User: The target is a copper(I)-binding protein from Cocleimonas, possibly just one domain: MSRTYQLTLILLCSFVLNACDNSKPEAEVETKKEVKTETKSEKKTEAKAEMSAADSITIVDPYIRAMPPGQKVTAMFMTMENSSPSLQDLVSADTTASEHAELHEHKMIDGMMKMGQVEKISVEANGSAALKPGGYHIMLIGLKKDLQPGEMVDIKLTFKDGSSKTVKTEVKKIAVN

The starting minibinder has 76 residues: QEEEEEKEIPEELDEEIIERLADYLVNSFGIDDGKVYEIAKDFLRELLKDFKKLNEEMYRDIRFILWLFIYALQRQ

In silico complex, binder last:
Amino acid sequence: MSRTYQLTLILLCSFVLNACDNSKPEAEVETKKEVKTETKSEKKTEAKAEMSAADSITIVDPYIRAMPPGQKVTAMFMTMENSSPSLQDLVSADTTASEHAELHEHKMIDGMMKMGQVEKISVEANGSAALKPGGYHIMLIGLKKDLQPGEMVDIKLTFKDGSSKTVKTEVKKIAVN
Amino acid sequence: QEEEEEKEIPEELDEEIIERLADYLVNSFGIDDGKVYEIAKDFLRELLKDFKKLNEEMYRDIRFILWLFIYALQRQ
């Protein structure tokens, strides 16, 4: 026991920083630039990213699929358009209409279509990403009641930067022709 | 008139289409259970009861809805 913390005491840490200062006048200059650069960098970054991910992402044509009565699972679809010069990530969704909401993708694996949960759905800078049947979607799991066609459901979308927005989303049945 | 109908025509809905949809999705889940297959067909008949023809866009939506149904069924 006593020998273990003896090892941890020896080689910290602050003196390594002092050694760097000792070796170069450049460390002094970098410290000065670091302070100014830090302030400038954050200010520049903040000035260019004054809009959050939620403000930069426009939700186009959101809808939830109406399911037959008694079904406890459905999905939400939409297109996300990103007006930001930075990539934005949708990382979660929430709604009081279901117990859970998960980000999912259908994709072809070994010649079969398989569904899998994903941690995020990315929207490229100045680009768009579609959530469509057979691709990305938001699964609503454990529906608390049957959702009726024409009903509006609030879906909260949360982005990687912690910003969020709530989307009023219409429940739609399959279009008949 | 017939030529335009052929260019635009979705497939007429019948039992063979129901069976193909059910087969595709049961195979996608790797289910080897005749009861699940019959349940999937019954679900499709109810889902599509007001439909007469299916086009490619409808097929995509229906396959996805059947995926959701089977997914939920397996979670019970």

Where does it sit?

Expert: Its fourth helix lies across target strands bearing Arg65, Val73, Met113 and Met139, while its third helix and the following loop meet target Pro68 and Ile174. All structures and binding outcomes here are computed, not measured.

User: Binder Asp61 forms a salt bridge with target Arg65, and binder Ile65 touches target Arg65, Met67 and Ile174. What does Asp61→Tyr/Ile65→Glu do?

Expert: It is predicted to weaken binding greatly, with no reliable pose. Losing a charge pair and putting a carboxylate on a greasy patch could both hurt.

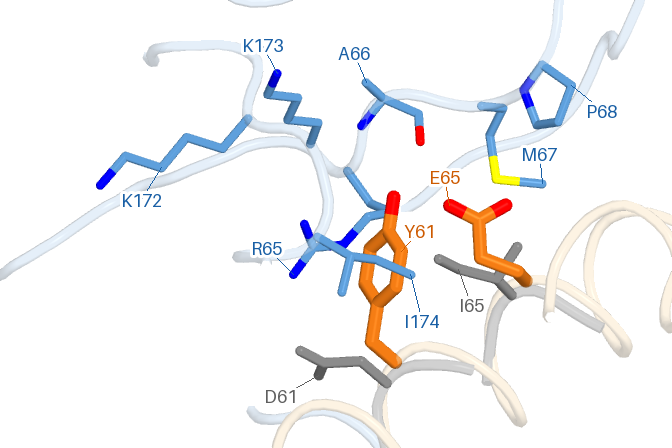
Asp61→Tyr/Ile65→Glu overlaid on the earlier pose near target Arg65, Met67 and Ile174, with old side chains gray, new ones orange and target residues blue. These views use one predicted model apiece and draw its polar contacts as dashes; the description keeps to bonds found in a majority of the models.

User: What about Ile65→Leu/Ala72→Tyr? Ile65 has those same partners, and Ala72 touches target Val73.

Expert: The pair is predicted to be strongly beneficial and becomes the running best. Leu65 keeps the partners, while Tyr72 reaches target Lys72, Val73 and Ile141. The ring probably covers surface alanine left bare, though neither swap is isolated.

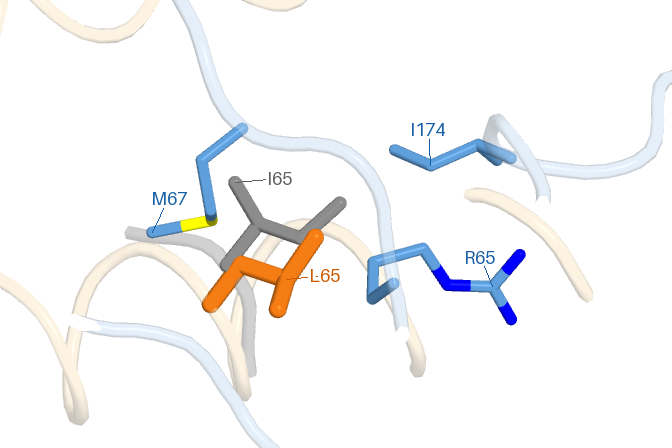
Ile65→Leu beside target Arg65, Met67 and Ile174.

User: And Phe29→Met/Asp61→Glu? Phe29 grazes target Met112, and Asp61 pairs with target Arg65.

Expert: This variant is far less likely to bind, by the model. It finds no dependable placement, so contacts cannot explain why.

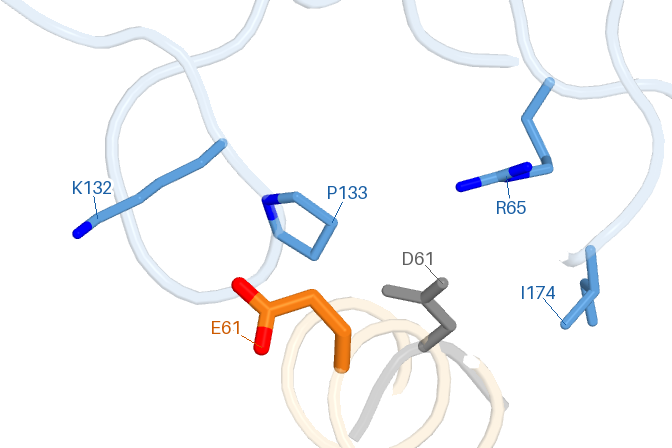
Asp61→Glu overlaid on the earlier pose near target Arg65 and Pro133.

User: Consider Phe43→His/Trp67→Leu/Leu68→Asn. Phe43 lies against target Met67, Pro68 and Gln71, Trp67 against target His106 and Met113 through Met115, and Leu68 against target Val73, Met115 and Met139.

Expert: Binding is predicted to weaken sharply, and the pose is uncertain. Two nonpolar contact residues turn polar, plausibly a poor match for these surfaces.

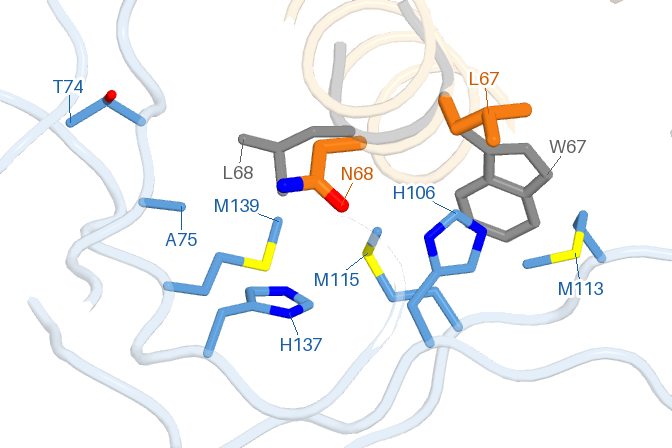
Trp67→Leu/Leu68→Asn overlaid on the earlier pose near target His106, Met115 and Met139.

User: How does Met58→Gln/Trp67→Ala fare? Met58 touches target Ile174 through Val176, and Trp67 also hydrogen-bonds to target Met113's backbone.

Expert: It is predicted to improve binding and is carried forward. Gln58 hydrogen-bonds to target Ala175's backbone, while Ala67 touches only target Met113. The new bond may help, and the bulky tryptophan appears dispensable.

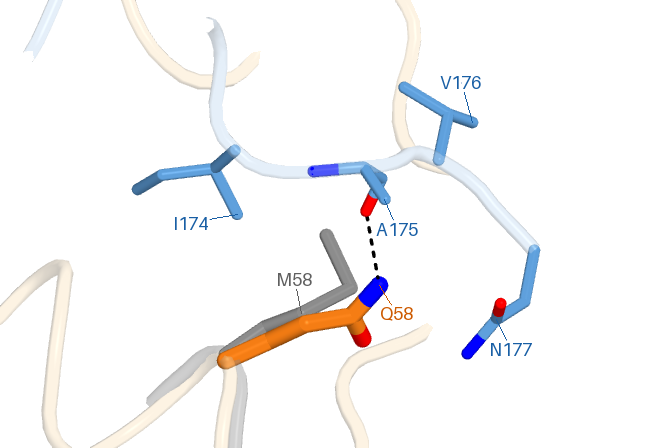
Met58→Gln beside target Ile174, Ala175 and Val176.

User: What of Lys53→Tyr/Asp61→Glu? Lys53 has no lasting contact, and Asp61 meets target Arg65 and Ile174.

Expert: The pair is predicted to be neutral and is not kept. Glu61 preserves the salt bridge, and Tyr53 brushes target Asn177. Either acid apparently serves here, so glutamate alone may not explain the earlier loss.

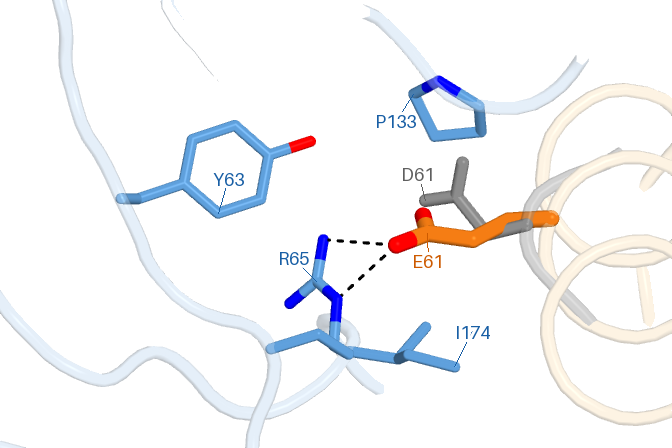
Asp61→Glu beside target Arg65, Pro133 and Ile174.

User: And Phe29→Tyr/Phe43→Ser/Leu47→Phe? Phe29 now touches target Met113, Phe43 covers target Met67, Pro68 and Gln71, and Leu47 meets target Pro68.

Expert: These swaps are predicted to impair binding severely. Tyr29 hydrogen-bonds to target His106, Ser43 to target Gln71, and Phe47 touches target Met67 and Pro68. Those gains may not repay the lost ring at 43.

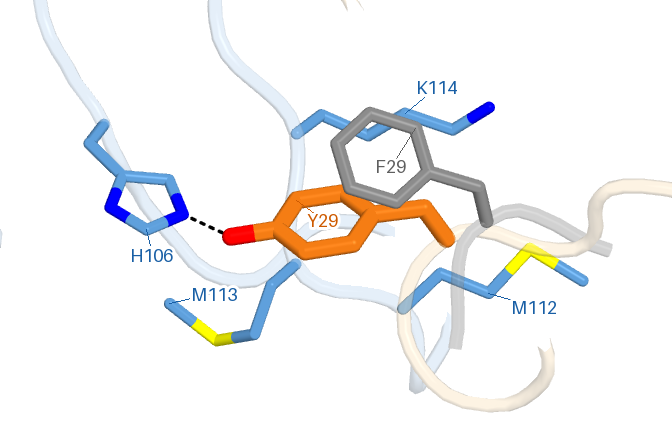
Phe29→Tyr beside target His106 and Met113.

User: Take Ser28→Tyr/Gln58→Val/Leu68→Val. Ser28 and Gln58 hydrogen-bond to the backbones of target Met113 and Ala175, respectively, and Leu68 sits among target Val73, Thr74, Ala75, Met115 and Met139.

Expert: By the model, binding becomes much less likely. Both hydrogen bonds vanish, and Val68 reaches only target Val73 and Met139, probably underfilling its hollow.

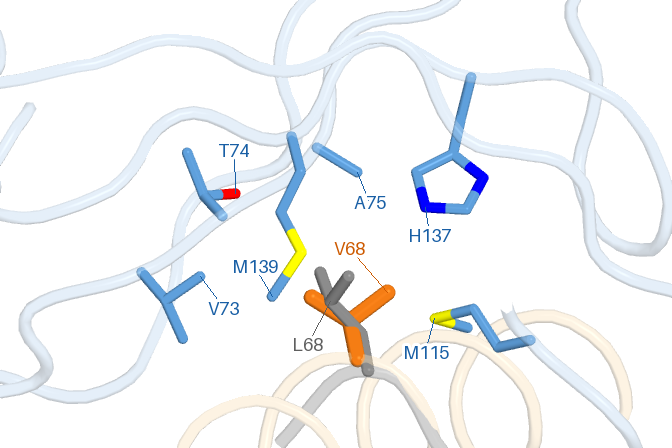
Leu68→Val among target Val73, Met115 and Met139.

User: What about Ser28→Arg/Phe29→Met/Lys53→Tyr? Ser28 and Phe29 contact target Met113, while Lys53 has no steady partner.

Expert: This variant is predicted to strengthen binding and becomes the running best. Arg28 keeps the Met113 bond and adds one to target Gly111's backbone, Met29 stays against target Met113, and Tyr53's backbone bonds to target Asn177. Extra anchoring at both edges may explain the gain.

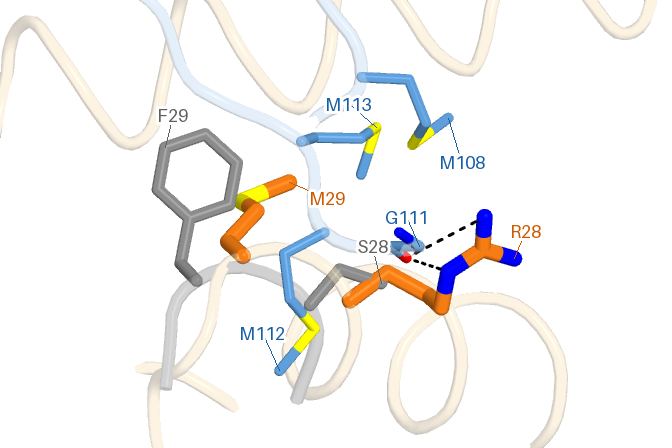
Ser28→Arg/Phe29→Met beside target Gly111 and Met113.

User: And Tyr53→Ser/Leu54→Thr? Tyr53 has that backbone bond, and Leu54 skims target Asn177.

Expert: It is predicted to be highly deleterious, with no trustworthy pose. These light contacts explain little, but the swaps might reshape the binder's loop.

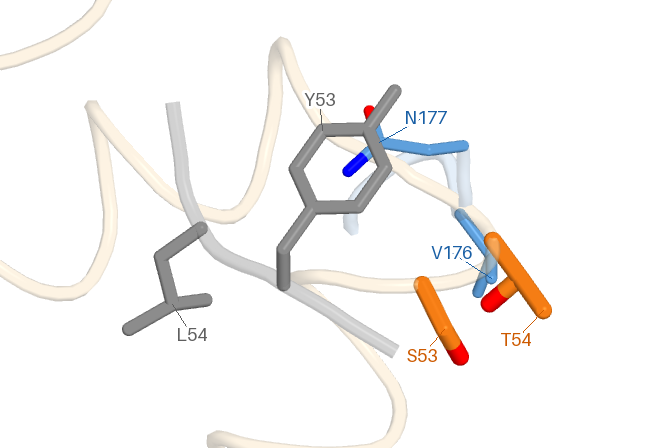
Tyr53→Ser/Leu54→Thr overlaid on the earlier pose near target Val176 and Asn177.

User: How about Arg28→His/Leu54→Tyr? Arg28 bonds to target Gly111 and Met113, and Leu54 lies at target Asn177.

Expert: Binding is predicted to weaken. His28 keeps the Met113 bond and touches target Met108 but loses Gly111, perhaps for lack of reach. Tyr54 finds no regular partner.

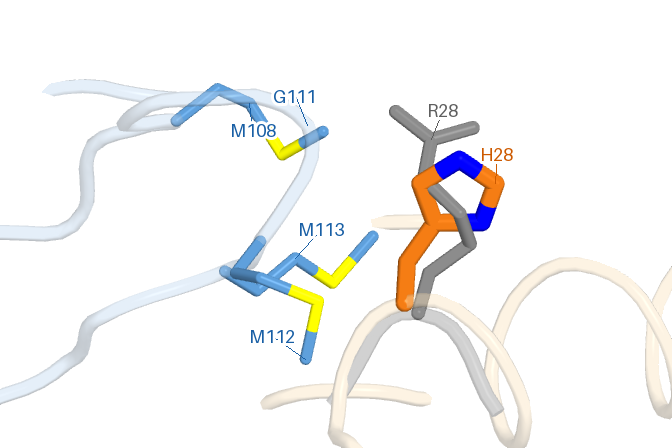
Arg28→His near target Met108, Gly111 and Met113.

User: Consider Phe64→Ser/Leu68→Thr/Phe69→Tyr. Phe64 nestles among target Ala75, Phe77, His106, Met115, Pro133 and His137, Leu68 lies between target Val73, Met115 and Met139, and Phe69 touches target Gln71.

Expert: The trio is predicted to impair binding. Ser64 retains only target Pro133, and Thr68 only target Met139. Tyr69 adds a hydrogen bond to target Gln71, seemingly too little to offset the lost central packing.

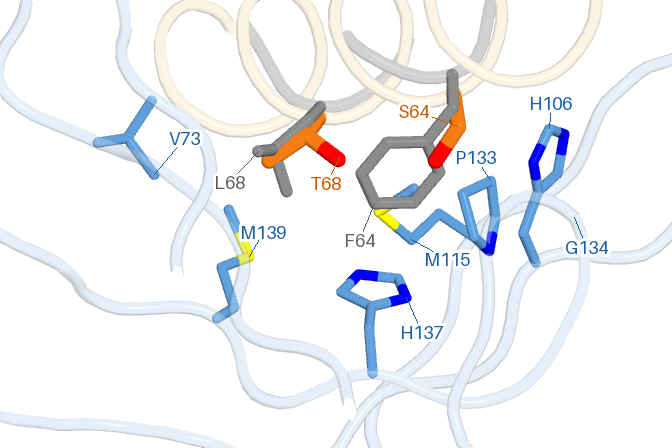
Phe64→Ser/Leu68→Thr near target His106, Pro133 and Met139.

User: What does Phe43→Pro/Ile62→Phe do? Phe43 covers target Met67, Pro68 and Gln71, and Ile62 grazes target Ile174.

Expert: It is predicted to weaken binding greatly. Phe62 rests on target Ile174, but Pro43 only brushes target Pro68 and Gln71 and may distort its helix.

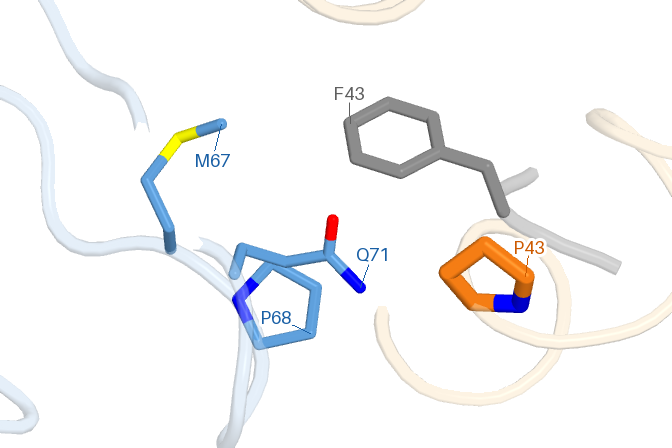
Phe43→Pro beside target Met67, Pro68 and Gln71.

User: And Phe43→Val/Tyr53→Asn, replacing that same ring and the residue bonded to target Asn177?

Expert: The model makes it far less likely to bind. Val43 scarcely reaches target Pro68, and Asn53 loses contact. Valine may be too short, though either swap could be responsible.

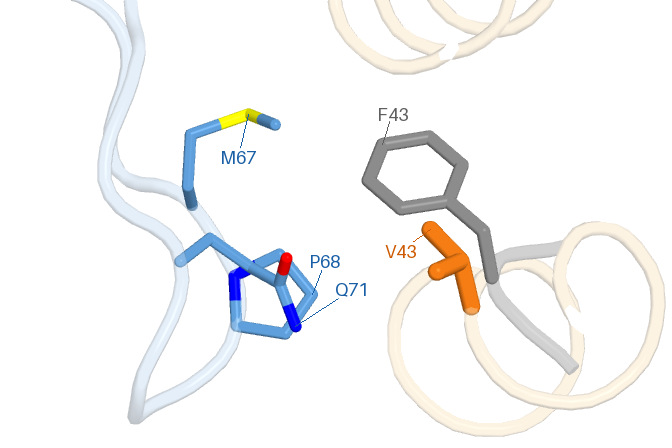
Phe43→Val beside target Met67, Pro68 and Gln71.

User: What about Glu4→Pro/Glu5→Tyr/Glu46→Pro? Only Glu46 touches the target, at Pro68.

Expert: The set is predicted to be strongly deleterious. None of the new residues makes steady contact, and binder Leu25 and Met29 leave target Met113. Prolines lack the backbone NH that helices use, so they may disturb the fold.

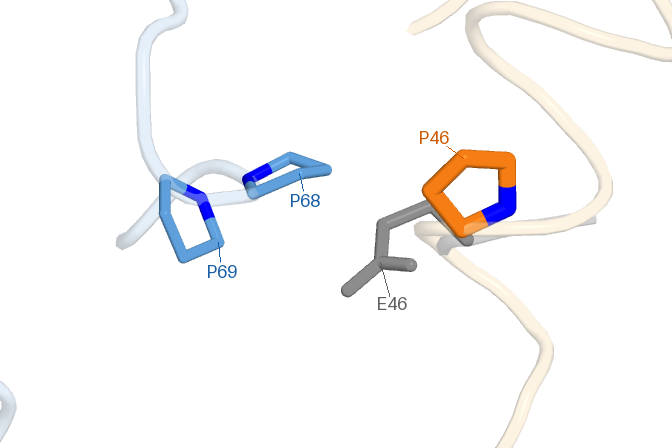
Glu46→Pro near target Pro68 and Pro69.

User: And Phe43→Leu/Asn55→Gln? Phe43 lies over the target's Pro68 loop, and Asn55 just reaches target Asn177.

Expert: Binding is predicted to weaken drastically, with no credible pose. Leucine may not replace a flat ring, although Gln55 could contribute.

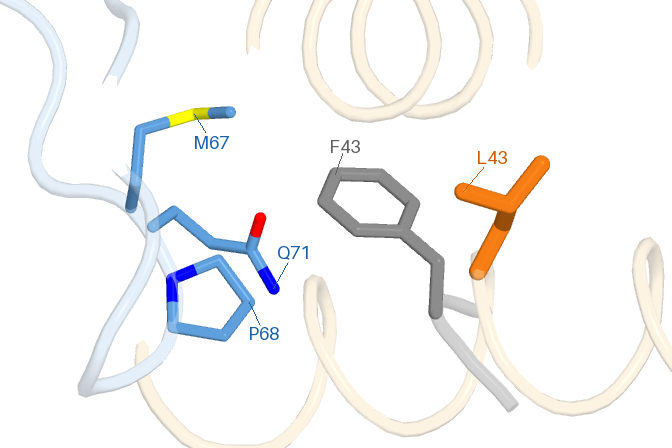
Phe43→Leu overlaid on the earlier pose near target Met67, Pro68 and Gln71.

User: Which design is best overall?

Expert: The one carrying Ser28→Arg/Phe29→Met/Lys53→Tyr/Met58→Gln/Ile65→Leu/Trp67→Ala/Ala72→Tyr. It is predicted to bind far better than the start, with a confidently modelled interface: QEEEEEKEIPEELDEEIIERLADYLVNRMGIDDGKVYEIAKDFLRELLKDFKYLNEEQYRDIRFLLALFIYYLQRQ

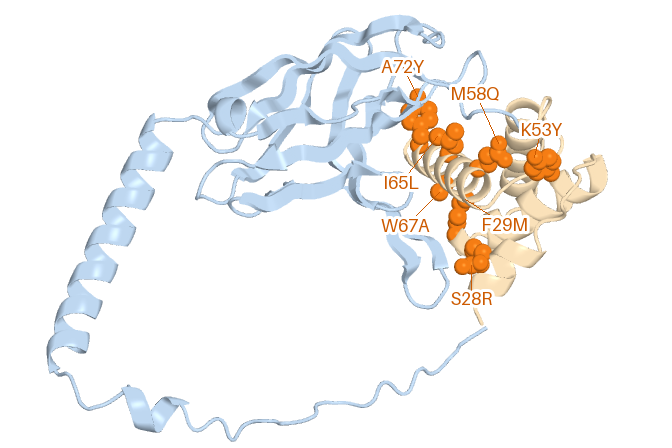
The whole final complex, with the target pale blue, the binder pale orange and side chains differing from the start as orange spheres.

User: What does this target want from a binder?

Expert: The predictions favor a nonpolar core: binder Phe64 and Leu68 against the strands around target Met115 and Met139, Leu65 at target Met67, Tyr72 over target Val73 and Ile141, and Phe43 on the target's Pro68 loop. Alanine suffices at binder position 67.

At the rim, they favor an acid at binder position 61 facing target Arg65, with Arg28, Tyr53 and Gln58 hydrogen-bonding to the target's loops. They disfavor small or polar replacements at binder positions 64 and 68, helical prolines, and any tested replacement of Phe43. Every swap came with others, so these individual preferences remain inferences.